Nanobody design against a bacterial BrnT family toxin

Target sequence: MWVDDLIWMPDIVEKLAAVHEVTQDEVEEVFRNRPRFRFIESGNIQGEDVYSAEGRTDVGRYLAVFFILKSTCQALIISARKMTGRERKRYGRK

Starting nanobody, numbered sequentially rather than by an antibody scheme: DVQLVESGGGLVQAGGSLRVSCAASGRTFSVYAMGWFRQAPGKEREFVAAIYVYVPVTYYADSVKGRFTISRDSAKNTVYLQMNSLKPEDTAVYYCAAQDDDYVPSVRFDEGYAYWGQGTQVTVSS

In silico complex, binder last:
């Protein structure tokens, strides 16, 4: 397991669409398409750590998705954007 | 751009409480996280607390955990730091800072924050 489900706050859905042109469906596709997970930051003492999921949408967009991993194994989405050129090069040995 | 204005600093006796505020204006829709940092004379600026703007998750420095609470009023684009059980060691200028979406770094490091307030002085007397 690791991520059983995604948690979406409505304001995050709106912001991702407006600021980054990333839809909720595209993020869900990244999680289904065997993403590469990376640790970003430790949570507090009772801790929920921050991770990224780097991967592709079904049509081939390269996204970096940032989330807090809840103790329930749910990913609380906090941001998502296209990979930078540097990130894309690092990722792109397919 | 984002402008940040702190208020509510002052003088308080040890063991007392104080609440400081940070009002954000400008392009606040793109703000990802807001944080509080503090700097005492002759010391480096240090992380105090942070909150994500769009999800109800907070972070604290170990030195303030259990005594300080960060919270946000989304209707006013304002972040609060409630400081209880204050100690003389908490004396510092408290700075509000904001981090946008273009970078998703640790909220604990000041390098990730693009916008800063002018600071508000908090003084805790013995």

All structures and effects on binding described here were computed, and none was measured in a laboratory.

Trial 1. Y52→F changed a CDR2 tyrosine that lay against target strand residues I68 and I78. The variant was predicted to be on par with the starting design, which remained the current lead. F52 kept both contacts and added target V50, suggesting that the ring mattered more than the hydroxyl on this hydrophobic patch.

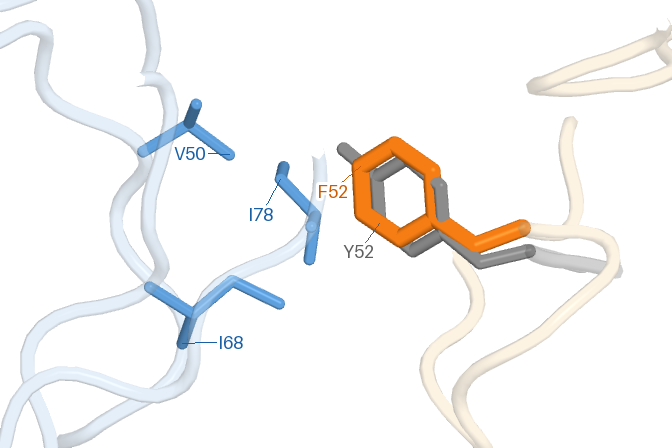
Y52→F with target V50, I68 and I78 (in close-ups, the old side chain is gray, the new one orange and target residues blue). In every panel, a dashed line is a polar contact in that particular model; a bond that most other predictions lack is treated as absent in the text.

Trial 2. S30→T + R108→Y altered a CDR1 serine whose backbone hydrogen-bonded to target K15 and a CDR3 arginine that bonded to target E41 and the S42 backbone. With both in place, the binder underperformed the current lead in the prediction and was dropped. The hydrogen bonds survived, but neutral Y108 could not form the salt bridge to E41, and binder D101 lost its own to K15. Weaker charge pairing may explain the result.

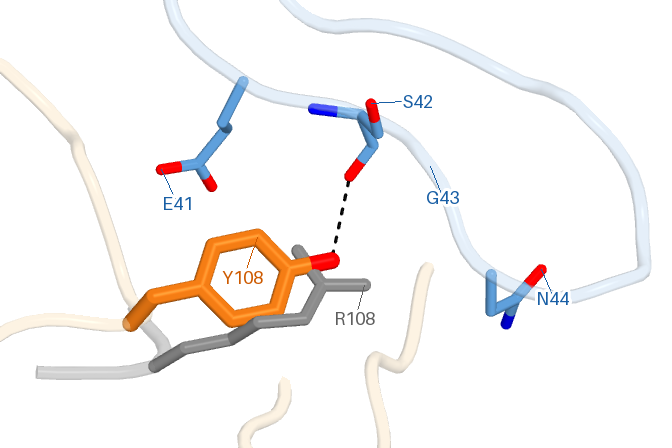
R108→Y with target E41, S42, G43 and N44.

Trial 3. Y59→N replaced a CDR2 tyrosine resting on target loop residue G43. Predicted engagement of the target strengthened, and this variant became the current lead. N59 hydrogen-bonded to the target's S42 backbone in place of binder R108, while binder K65 reached target N44. A short amide probably suited the loop's exposed backbone better than a bulky ring.

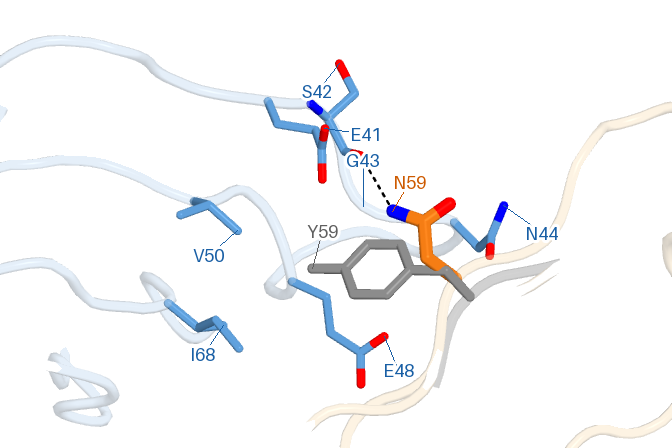
Y59→N with target E41, S42, G43, N44 and E48.

Trial 4. N59→Y + V107→L changed the asparagine bonded to target S42 and a CDR3 valine whose backbone bonded to target E41. The result was likely a poorer binder than the current lead and was not kept. L107 retained the backbone bond. Y59 lay on target G43 and N44 and bonded to the E48 backbone, but binder Y60 and K65 no longer packed against N44, perhaps displaced by the ring.

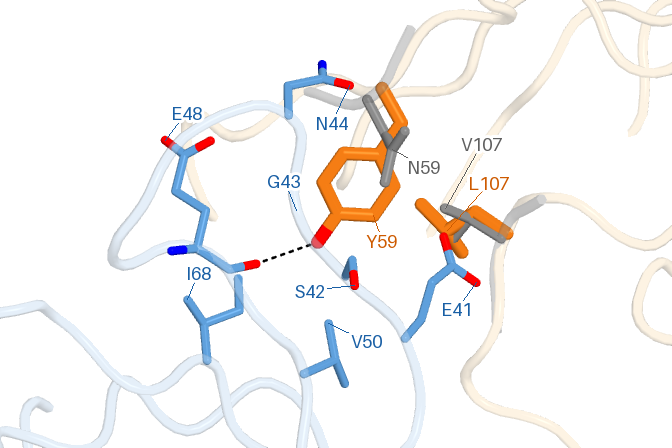
N59→Y + V107→L with target E41, S42, G43, N44 and E48.

Trial 5. V107→L was tried alone, at the residue whose backbone bonded to target E41. With it in place, the binder was predicted to match the current lead, which stayed unchanged. The bond persisted, as a main-chain contact can when the side chain changes. This pointed to N59→Y as the likely cost in trial 4.

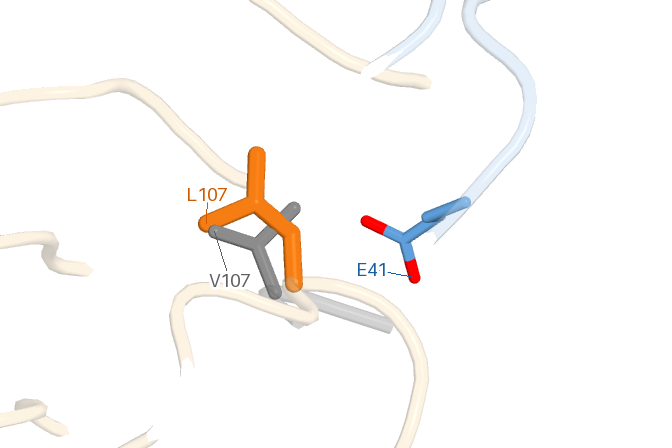
V107→L with target E41.

Trial 6. D101→W + P105→Y changed two CDR3 residues: the aspartate had formed a salt bridge with target K15 and a hydrogen bond with H20, and the proline had touched target I40 and F66. Computed engagement fell sharply, and the pair was discarded. W101 spread over target I12, K15, L16 and V19, while Y105 found no stable partner. The added hydrophobic contact apparently could not offset losing the charge pair and the proline's packing.

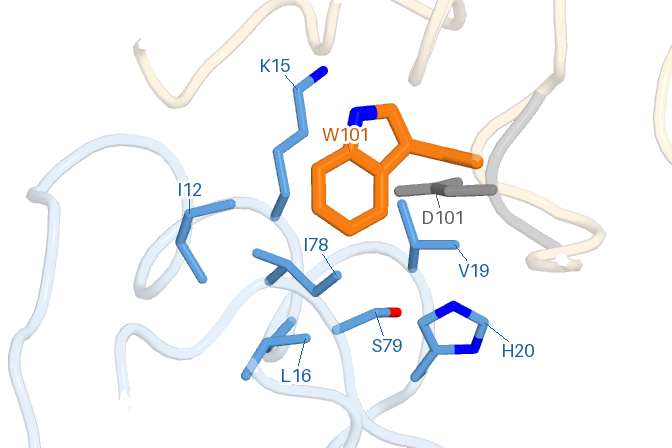
D101→W with target I12, K15, L16, V19 and H20, the old binder laid onto the new pose.

Trial 7. V57→Y enlarged a CDR2 residue that touched target I68. This was likely a poorer binder than the current lead and was set aside. Y57 reached target I45 and hydrogen-bonded to E48 and K70, but binder Y60 lost target N44 and binder V55 lost target I12. The larger side chain may have gained its contacts by shifting its neighbours.

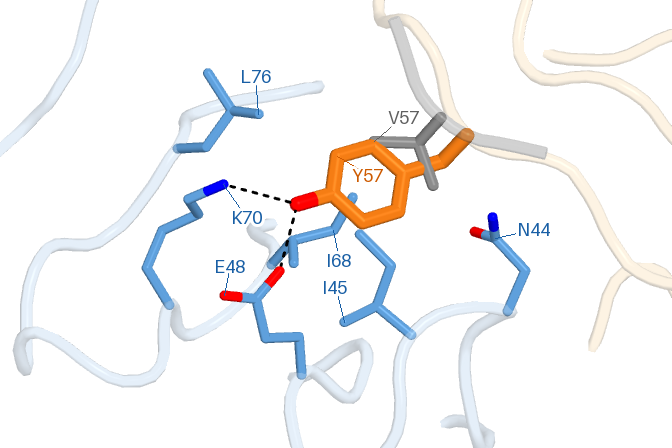
V57→Y with target N44, I45, E48, I68 and K70.

Trial 8. N59→Y + P105→G replaced the asparagine bonded to target S42 and the proline lying on target I40 and F66. The binder was predicted to underperform the current lead by a wide margin and was not kept. Y59 merely rested on target G43, G105 only grazed target I40, and CDR1 lost contact with target A18, V19 and I78. Glycine may have loosened CDR3, adding to the likely cost of the tyrosine.

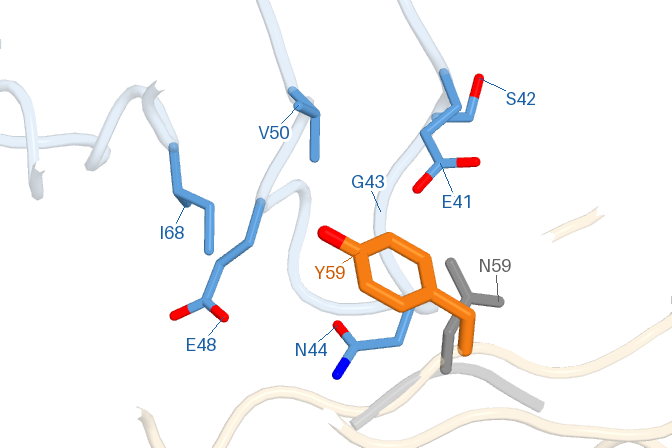
N59→Y with target E41, S42, G43, N44 and E48.

Trial 9. F109→I changed a CDR3 residue that only brushed target E41. Modelled engagement was essentially unchanged, and the current lead stood. I109 made no lasting contact with the target, consistent with a position at the margin of the interface.

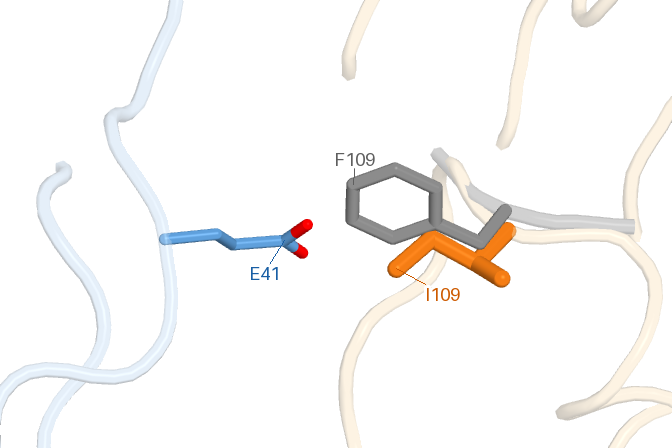
F109→I with target E41.

Trial 10. V55→A shortened a CDR2 residue that touched target I12, L76 and I78. The variant was likely on par with the current lead and did not replace it. A55 kept only L76, while binder D101 gained contacts with target S79 and R81. Those gains may have balanced the lost hydrophobic packing.

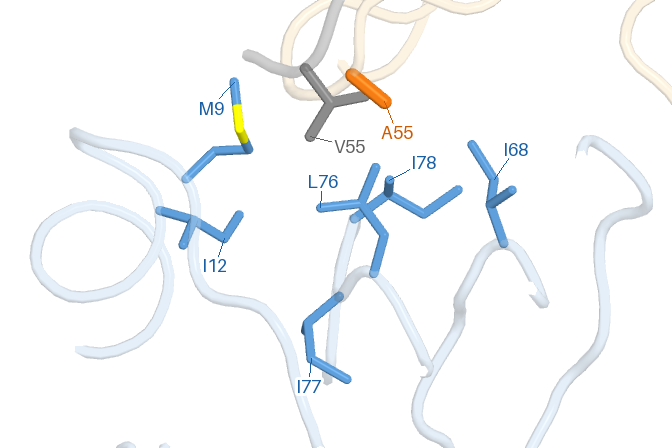
V55→A with target I12, L76 and I78.

Trial 11. Y52→S + D101→E changed the ring lying on target I78 and the aspartate paired with target K15 and H20. With these swaps, the binder fell far below the current lead in the prediction and was dropped. The model could not place it reliably, so there were no new contacts to interpret. Losing the ring, lengthening the acid or both could have been responsible.

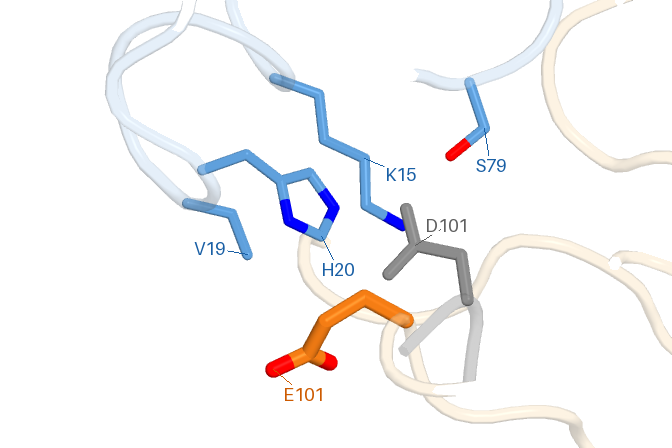
D101→E with target K15, V19, H20 and S79.

Trial 12. F29→S + V104→I changed a CDR1 ring lying on target helix residues K15, A18 and V19, and a CDR3 valine with no consistent target contact. Predicted engagement rose, and the variant became the current lead. S29 only skimmed the helix, while I104 packed against target F66. Binder N59 gained a hydrogen bond to target E41, and binder D101 reached target S79 and R81. Less bulk in CDR1 and a longer hydrophobic side chain in CDR3 may have seated the binder better, but neither swap was tested alone.

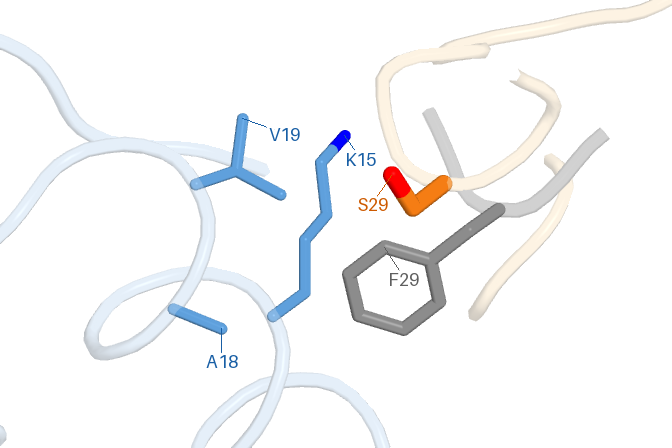
F29→S with target K15, A18 and V19.

Trial 13. S29→T + V57→L enlarged the serine skimming target K15 and V19 and the valine touching target E48 and I68. This was likely a much poorer binder than the current lead and was discarded. Both new residues kept the same partners, though binder N59 lost its bond to target E41. Crowding at binder position 57 would fit trial 7, but the contacts did not explain so large a drop.

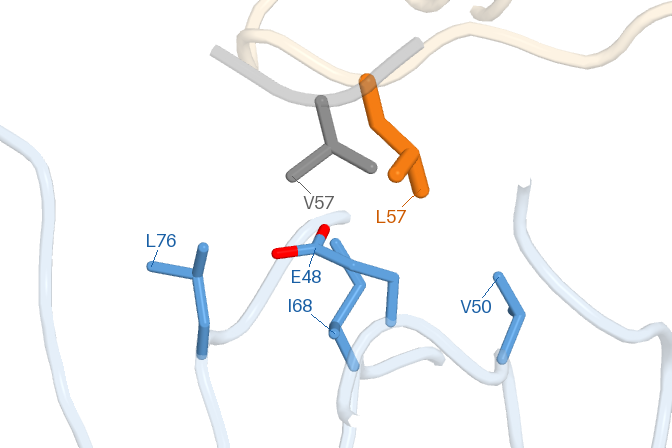
V57→L with target E48, V50, I68 and L76.

Trial 14. Y54→Q + N59→Y replaced a CDR2 ring lying on target D11, I12 and K15, and the asparagine bonded to target E41 and S42. The binder was predicted to trail the current lead badly and was not kept. Q54 no longer reached K15, and Y59 traded the asparagine's bonds for contact with target G43 and the E48 backbone. Binder D101 also lost packing on target S79 and its bond to R81. Both ends of the interface probably suffered.

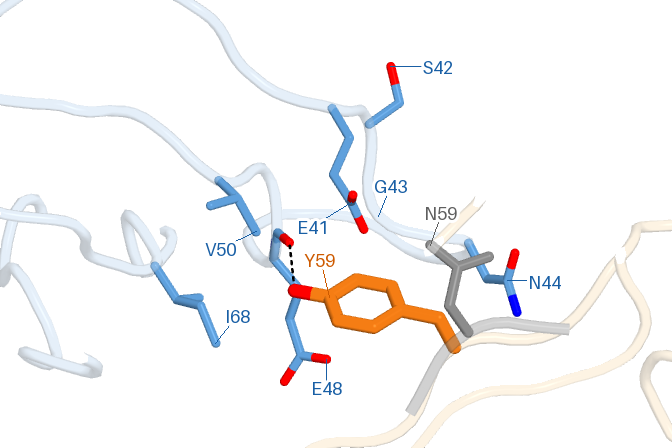
N59→Y with target E41, S42, G43, N44 and E48.

Trial 15. V107→L was tried alone on the current lead, where the valine's backbone still bonded to target E41. Computed engagement waned, and the swap was dropped. The backbone bond held, but binder D101 lost its hydrogen bond to target H20, and binder Y32 lost target I78. A swap that was neutral in trial 5 may have fitted less well once positions 29 and 104 had changed.

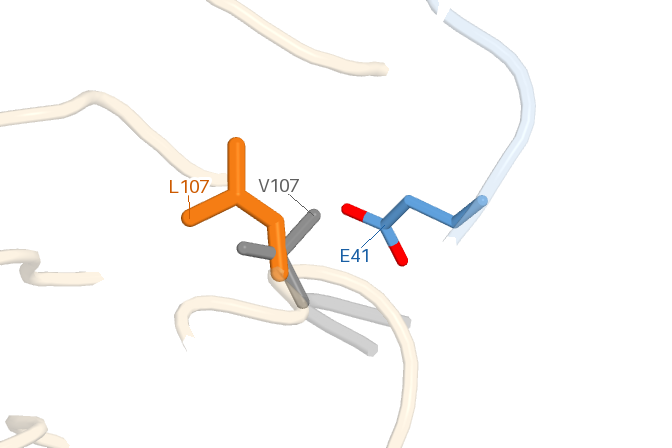
V107→L with target E41.

Trial 16. Y52→L + V107→L changed the ring on target I68 and I78 and the valine bonded through its backbone to target E41. The result was likely a far poorer binder than the current lead and was set aside. L107 kept its bond, but L52 lost I68 and hardly reached I78. Since the drop exceeded that from V107→L alone, leucine probably could not cover the patch as an aromatic ring did.

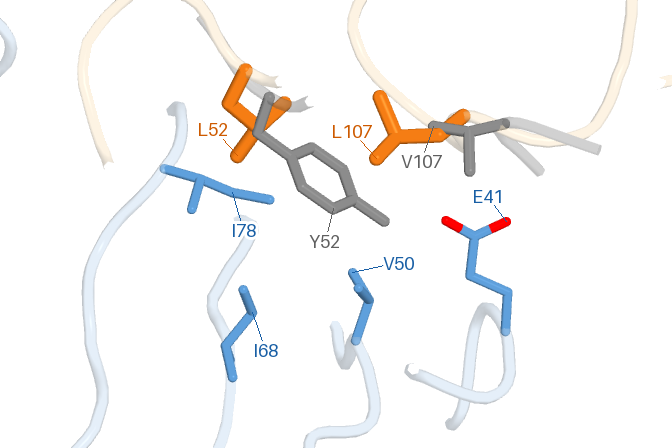
Y52→L + V107→L with target E41, V50, I68 and I78.

Trial 17. V107→L + G112→A paired a change at the valine bonded to target E41 with one at a CDR3 glycine that had no regular target contact. The binder underperformed the current lead in the model and was not kept. A112 found no partner, binder Y32 lost target I78 and S79, and binder N59 lost its bond to E41. The leucine alone could account for the decline, as in trial 15.

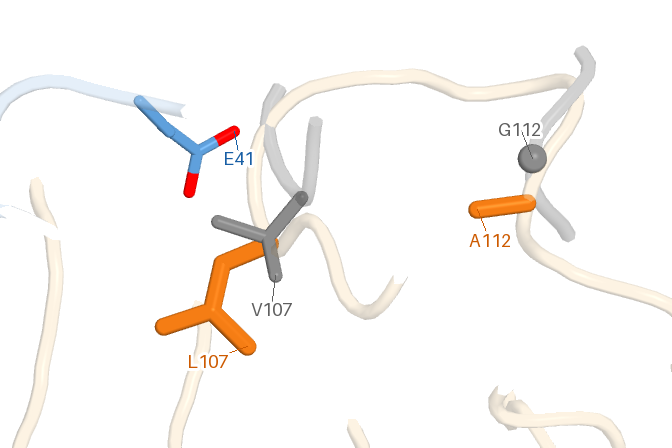
V107→L + G112→A with target E41.

Trial 18. T28→I + Y54→Q changed a CDR1 threonine without a stable target contact and the ring on target D11, I12 and K15. Predicted engagement weakened, and the current lead stood. I28 gained no partner, Q54 again missed K15, and binder N59 lost its bond to target E41. Glutamine probably covered the helix less well than tyrosine, although that swap was never isolated.

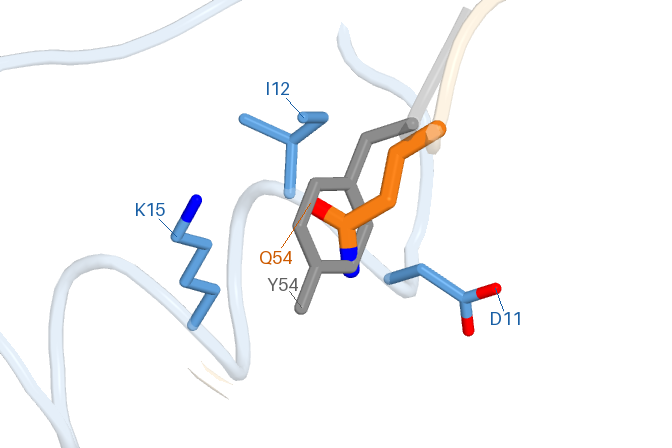
Y54→Q with target D11, I12 and K15.

The best design was the one from trial 12, carrying F29→S + Y59→N + V104→I. It was predicted to bind far better than the start, with moderate confidence in the modelled interface.

Final sequence: DVQLVESGGGLVQAGGSLRVSCAASGRTSSVYAMGWFRQAPGKEREFVAAIYVYVPVTNYADSVKGRFTISRDSAKNTVYLQMNSLKPEDTAVYYCAAQDDDYIPSVRFDEGYAYWGQGTQVTVSS

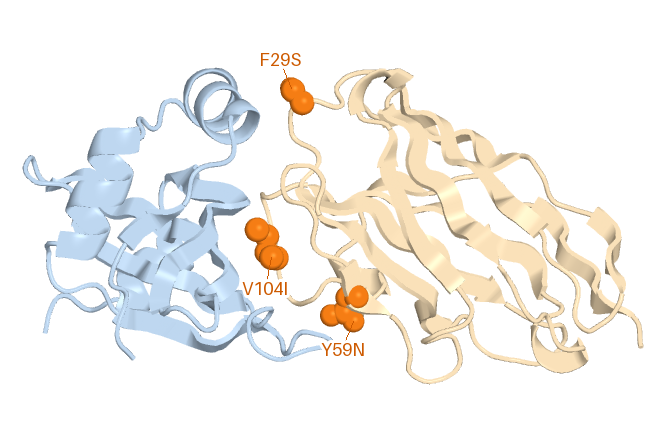
The final complex, with the target pale blue, the binder pale orange and side chains that differ from the start as orange spheres.

On the target's hydrophobic strands, the predictions favored an aromatic ring at binder position 52 against I68 and I78, flanked by Y32 and small hydrophobic residues at 55 and 57. Binder I104 against target F66 was favored together with a serine at 29. On the target's helix around K15, the predictions supported keeping binder Y54 and the short acid D101, which paired with target K15 and H20. Along the target's E41 to N44 stretch, they favored a small amide at binder position 59, supported by hydrogen bonds from S106 and the V107 backbone and by framework residues Y60 and K65.

The predictions argued against larger residues at binder position 57, tyrosine at 59, non-aromatic residues at 52 and, in the final design, leucine at 107. Replacing binder Y54, D101, P105 or R108 also went with weaker predicted binding, though each was changed only alongside another swap.